Designing a minibinder against a mosquito Drebrin-like protein

This site on the Drebrin-like protein from Culicidae mixes exposed hydrophobic side chains with lysines, an arginine and open loop backbone. The chemical problem is that covering nonpolar surface also takes water away from the polar groups beside it, which then need new partners.

Target sequence, possibly one domain of the protein: MSIDLQKNRDSIVSAWKSVVDTKSSTNWALFTYEGQTNVLKVQETGEDGIAELAAELNSGKLQYGFVRVDNRETGIAKFVFINWQGEGAPTARKGTCAKHVRDVTNLLKGAHITVHATTEDDVEEARILEKLQKVVVNDFKVKDYSQANGRLSFFVFN

Starting minibinder, 63 residues: NPLKIKYLKEFLPFAVDFLDDIYDALGGGRRSRSRRRRSAEDIEQDIELFLIRFDQLMSFLAQ

All structures and binding effects here are predictions from computer-generated interfaces, and none is measured.

In the starting model, the binder's second helix runs from target V13, W16 and K109, past V20, to the loop containing T74 and I76. The first helix also reaches that loop. Each step modifies the parent sequence, meaning the best design so far.

Step 1. The substitutions are Y to L at position 7, in the first helix, and F to W at position 60, in the second. Both original rings rest against target T74 and I76. The variant is predicted to bind far worse, so the parent sequence stays. No reliable pose emerges. The larger tryptophan may fit the loop poorly, but its effect cannot be separated from the loss of tyrosine.

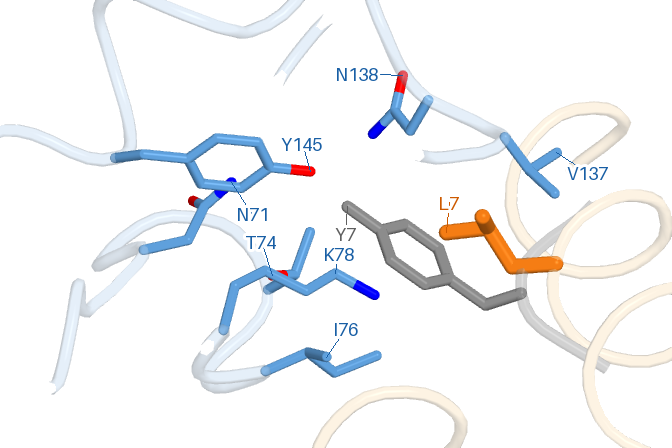
Y to L at position 7 is overlaid on the parent pose near target T74, I76 and K78, with the old side chain gray, the new one orange and target residues blue. Each close-up shows one of several predicted models, with close polar atoms joined by dashes; the text counts only contacts that most of the models share.

Step 2. Q to N at position 45 is paired with F to M at position 60. Binder Q45, in the second helix, touches target V13, W16 and K109 and hydrogen bonds to the L107 backbone, while F60 covers T74 and I76. The pair is expected to reduce affinity sharply and is dropped. The binder cannot be placed with confidence. Asparagine may be too short for the hydrogen bond, and methionine lacks phenylalanine's flat face.

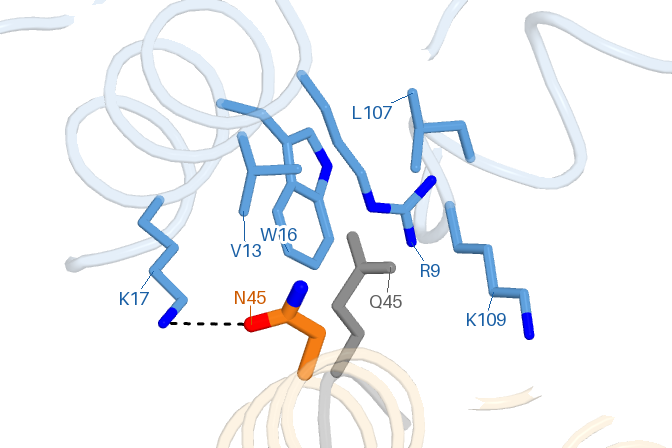
Q to N at position 45 is shown with target V13, W16, L107 and K109.

Step 3. This step makes E to Q at position 10 and I to Q at position 52. Binder E10 forms a salt bridge with target K78, and I52 touches V20. Predicted binding is about the same, and the parent sequence is retained. Q10 now hydrogen bonds to the target backbone at V137 and D139, while Q52 touches V20 and D21 and bonds to the T22 backbone. These gains may be offset by losing binder E48's salt bridge to K17 and L49's contact with V20.

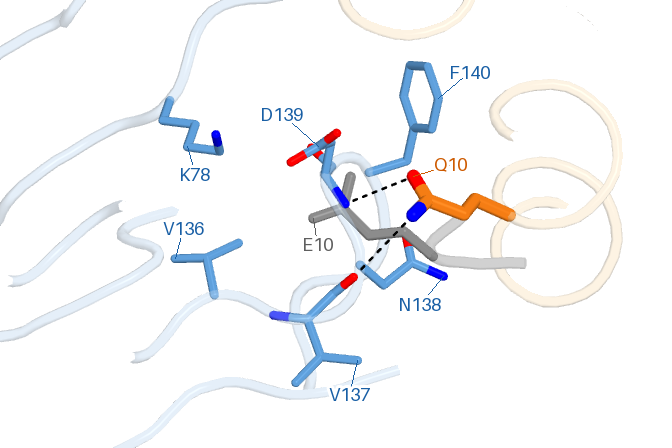
E to Q at position 10 is shown with target K78 and V136 through F140.

Step 4. D to A at position 46 comes with L to M at position 49. Binder D46 forms a salt bridge with target K109, and L49 lies against W16, V20, K109 and G110. This variant is predicted to bind worse and is set aside. M49 reaches target F79, but the binder shifts. Both aspartate bridges to K109 disappear, along with Q45's backbone hydrogen bond and E48's bridge to K17. A new bridge from binder E41 to target R9 apparently cannot compensate.

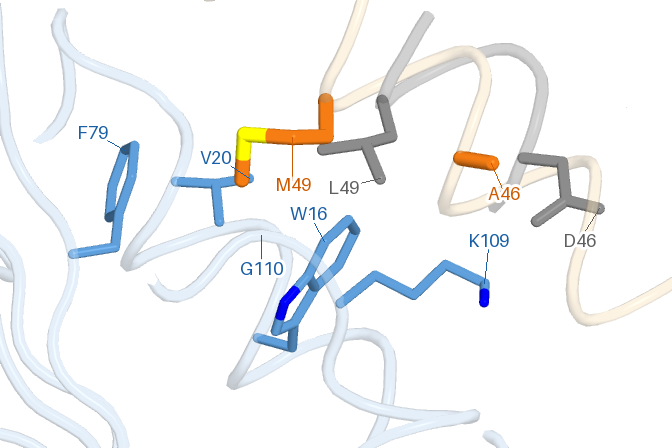
L to M at position 49 and D to A at position 46 appear with target W16, V20, F79 and K109.

Step 5. Next are D to Q at position 46 and F to H at position 60, replacing a salt bridge partner of target K109 and the ring against T74 and I76. Predicted affinity falls steeply, and neither is kept. There is no dependable pose to inspect. Removing a charge while making a hydrophobic contact more polar could weaken two parts of the interface at once.

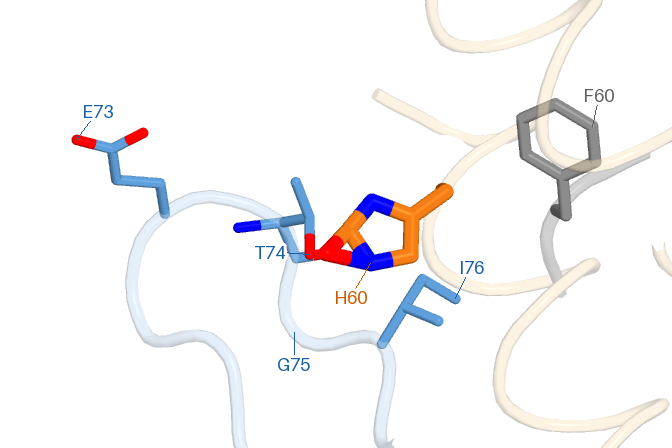
F to H at position 60 is shown beside target E73 through I76.

Step 6. E to F at position 10 accompanies Q to F at position 45. Binder E10 pairs with target K78, while Q45 sits against V13, W16 and K109 and bonds to the L107 backbone. The result is predicted to bind much worse and is discarded. Its placement is uncertain, but phenylalanine can supply neither polar interaction, and it may be too bulky at position 45.

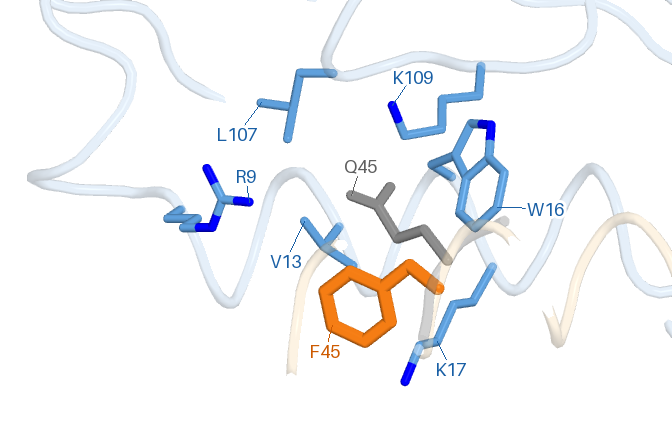
Q to F at position 45 is overlaid on the parent pose near target V13, W16 and L107.

Step 7. The substitutions are Q to F at position 56 and F to H at position 60. Binder Q56 touches target T22 and I76 and hydrogen bonds to the A77 backbone, and F60 meets the same loop one helical turn later. A large loss of affinity is expected, so the parent sequence stands. The model finds no convincing arrangement, plausibly because the loop loses both a hydrogen bond partner and its nonpolar cover.

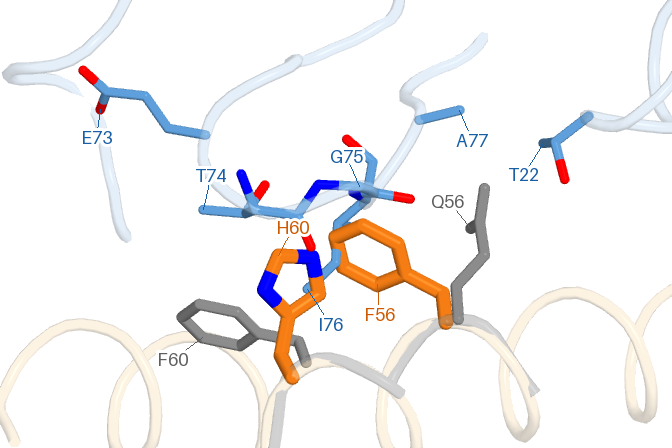
Q to F at position 56 and F to H at position 60 are overlaid on the parent pose near target T22, T74, I76 and A77.

Step 8. K to R at position 6 is combined with E to F at position 48. Binder K6 has no consistent target contact, and E48 forms a salt bridge with target K17. This variant is predicted to bind better and becomes the parent sequence. In a shifted pose, F48 lies across target W16, K17 and V20, and R6 touches F140. Covering that hydrophobic patch, including the lysine's carbon chain, may be worth more than an exposed salt bridge, although R6 could also contribute.

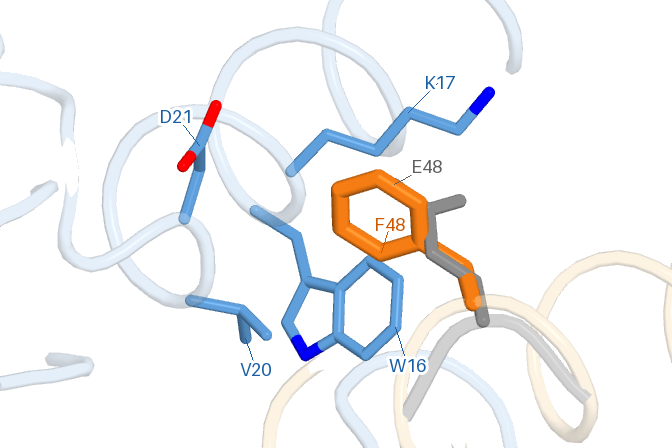
E to F at position 48 is shown with target W16, K17, V20 and D21.

Step 9. Q to Y at position 56 joins F to N at position 60. In this parent sequence, Q56 bonds to the backbone of target G75 and A77, and F60 still covers T74 and I76. Together the substitutions are expected to reduce affinity greatly, and they are not carried forward. No trustworthy pose results. Tyrosine probably cannot reproduce the amide's hydrogen bonds, and asparagine offers I76 little nonpolar surface.

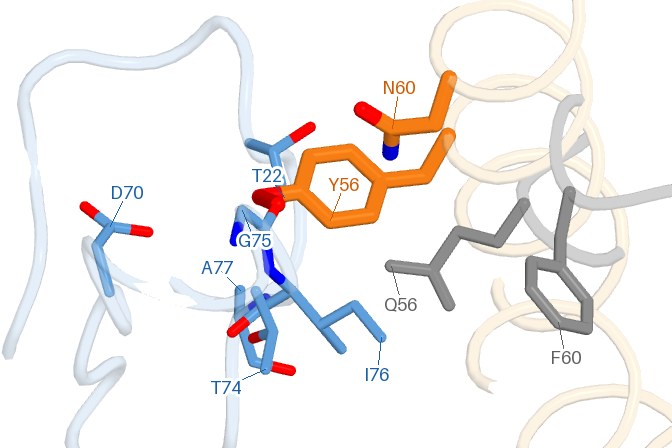
Q to Y at position 56 and F to N at position 60 appear with target T22 and T74 through A77.

Step 10. This step makes D to E at position 42 and D to E at position 46. Binder D42 only grazes target R9 and K109, while D46 rests against K109. The pair is expected to enhance affinity, and both enter the parent sequence. E42 forms a salt bridge with K109, and E46 keeps its packing there. The extra methylene likely gives the acid better reach, even though binder R36 now sits near the like-charged K109.

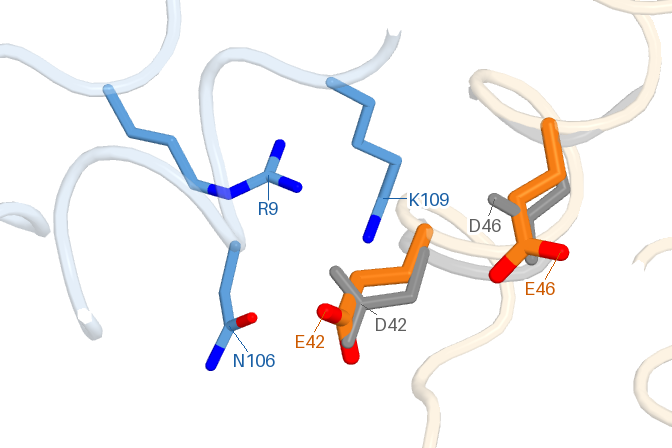
D to E at positions 42 and 46 is shown with target R9, N106 and K109.

Step 11. L to F at position 19 comes with Q to M at position 45. Binder L19 makes no lasting target contact, whereas Q45 hydrogen bonds to target R9 and the L107 backbone and touches V13, W16 and K109. Predicted affinity is essentially unchanged, so the parent sequence stays. F19 also finds no steady partner. M45 fits against V13, W16 and L107, and binder E42 switches its salt bridge from K109 to R9. Nonpolar packing seems to make up for the lost hydrogen bonds.

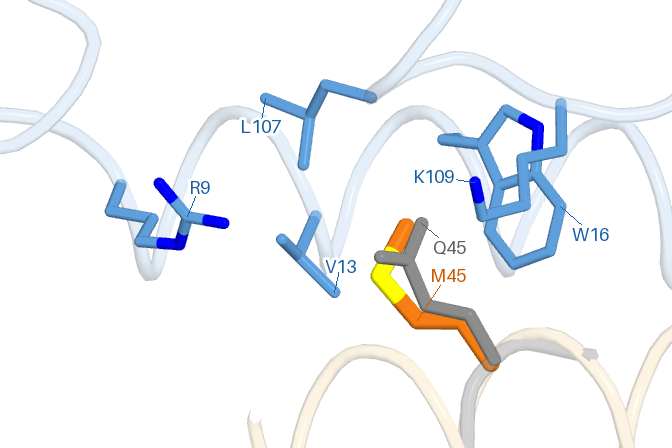
Q to M at position 45 is shown among target R9, V13, W16, L107 and K109.

Step 12. Here Q to M at position 45 is paired with I to V at position 52. The glutamine bonds to target R9 and L107, and the isoleucine touches V20. The variant is predicted to bind about as well as the parent sequence and is not adopted. M45 and E42 behave as in step 11. V52 still reaches V20, suggesting that a smaller hydrophobic side chain suffices there.

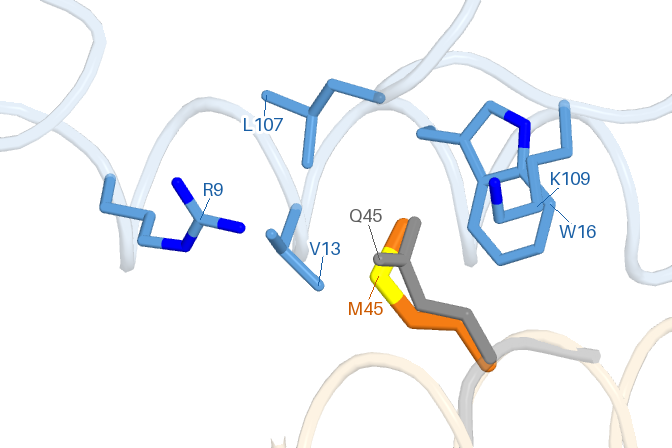
Target V13, W16 and L107 are drawn around Q to M at position 45.

Step 13. The substitutions are E to N at position 41 and R to Q at position 53, in the second helix, where the original residues just brush target R9 and H112, respectively. No real change in affinity is expected, and the parent sequence is kept. The pose moves, with N41 against R9 and Q53 touching target F140 and bonding to the K141 backbone. Binder Y7 leaves T74 and E10 loses its bridge to K78, so the shift appears to trade contacts of similar value.

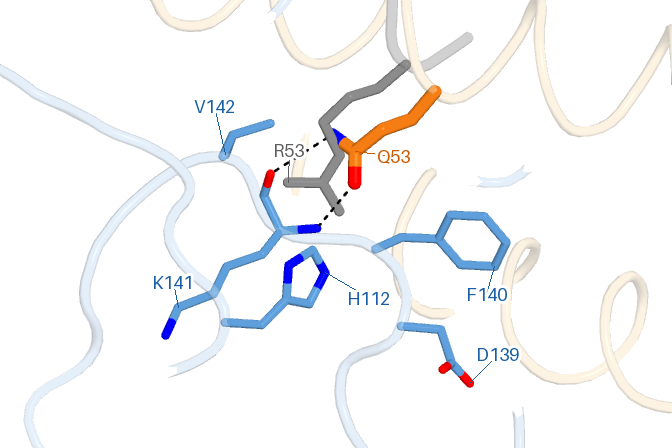
R to Q at position 53 is shown with target H112, F140 and K141.

Step 14. P to N at position 2 accompanies L to V at position 49. Binder P2 has no stable target contact, while L49 touches target W16, V20, K109 and G110. This variant is predicted to bind far worse and is dropped. V49 misses V20, the binder shifts, and the salt bridges from binder E42 to K109 and E44 to K17 disappear. Short, branched valine is the likelier cause, although N2 could affect the fold without contacting the target.

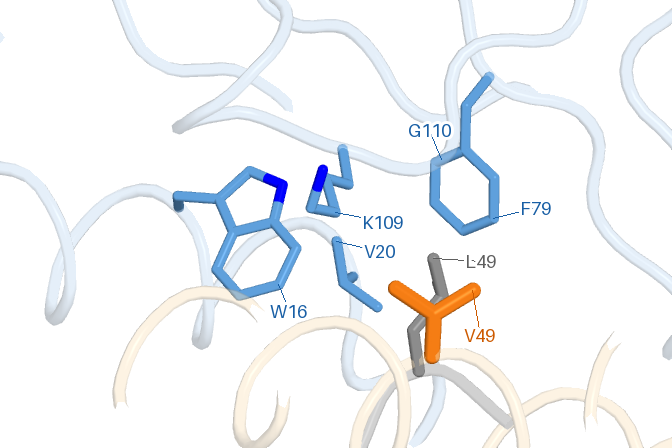
L to V at position 49 is shown with target W16, V20, K109 and G110.

Step 15. Y to A at position 7 is combined with Q to M at position 45. The tyrosine lies on target T74 and I76, and the glutamine bonds to R9 and L107. Predicted binding holds roughly level, leaving the parent sequence in place. A7 hardly reaches I76, M45 packs as before, and binder L3 and K9 gain contacts with target E73 and F140. The tyrosine ring looks dispensable, which points suspicion toward the tryptophan in step 1.

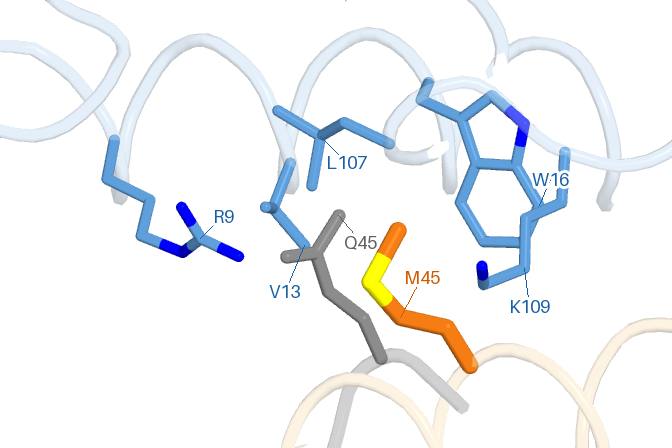
Q to M at position 45 appears beside target R9, V13, W16 and L107.

Step 16. Y to E at position 7 comes with R to L at position 38. Binder Y7 contacts target T74 and I76, while R38, in the connecting loop, has no regular partner. The substitutions are expected to enhance affinity, and this becomes the parent sequence. E7 still touches I76 and adds a salt bridge to K78, binder E10 gains a hydrogen bond to target H112, and L38 skims K109. Both substitutions make the binder less positive near target lysines, so either may help.

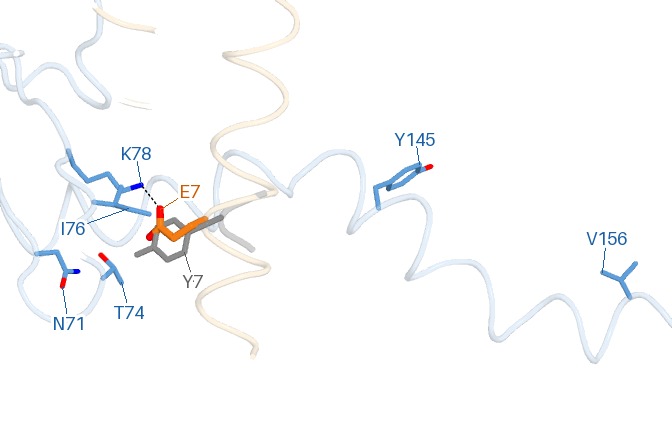
Y to E at position 7 is shown with target T74, I76 and K78.

Step 17. Q to K at position 56 is paired with L to G at position 57. Binder Q56 touches target T22 and I76 and bonds to the G75 and A77 backbone, while L57 has only a glancing contact with I76. The variant is predicted to bind much worse and is discarded. Its pose is too uncertain to interpret. Lysine cannot both donate and accept hydrogen bonds as glutamine does, and glycine may destabilize the helix.

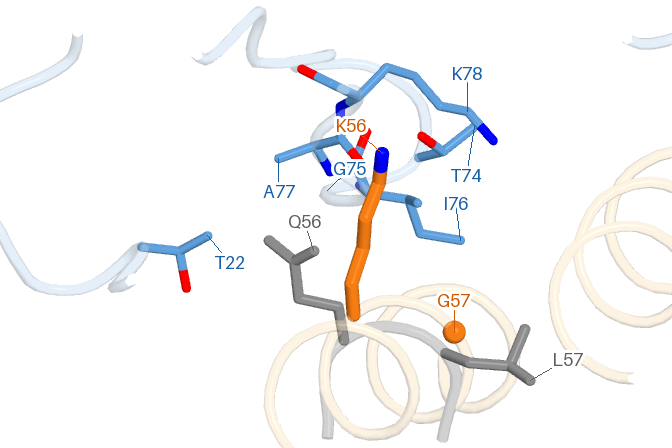
Q to K at position 56 and L to G at position 57 are overlaid on the parent pose near target T22, G75, I76 and A77.

The best design is the one from step 16, carrying R6, E7, L38, E42, E46 and F48 from steps 8, 10 and 16. It is predicted to bind far better than the starting minibinder, and its interface is modelled with confidence.

Final sequence: NPLKIRELKEFLPFAVDFLDDIYDALGGGRRSRSRRRLSAEEIEQEIFLFLIRFDQLMSFLAQ

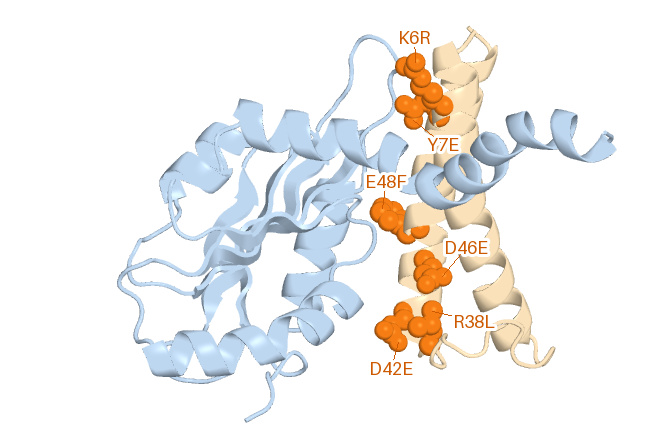
The final complex shows the target in pale blue and the binder in pale orange, with side chains that differ from the start as orange spheres.

For this target, the predictions favor a helix with a hydrophobic middle: binder F48 and L49 over target W16 and V20, with I52 alongside. Position 52 appears to tolerate valine or glutamine, and position 45 takes either glutamine, for its bond to the L107 backbone, or methionine, for packing. At the target loop from T74 to A77, the favored pair is Q56 for backbone hydrogen bonds and F60 for nonpolar cover. Around this core, the models favor glutamates, at positions 42 and 46 by target K109 and at positions 7 and 10 by K78.

The predictions argue against replacing Q56 or F60, since every variant that does so is expected to bind far worse. They also disfavor variants with valine or methionine at position 49, asparagine or phenylalanine at position 45, or no acid at position 46. Because every substitution comes paired with another, these preferences for individual positions remain inferences.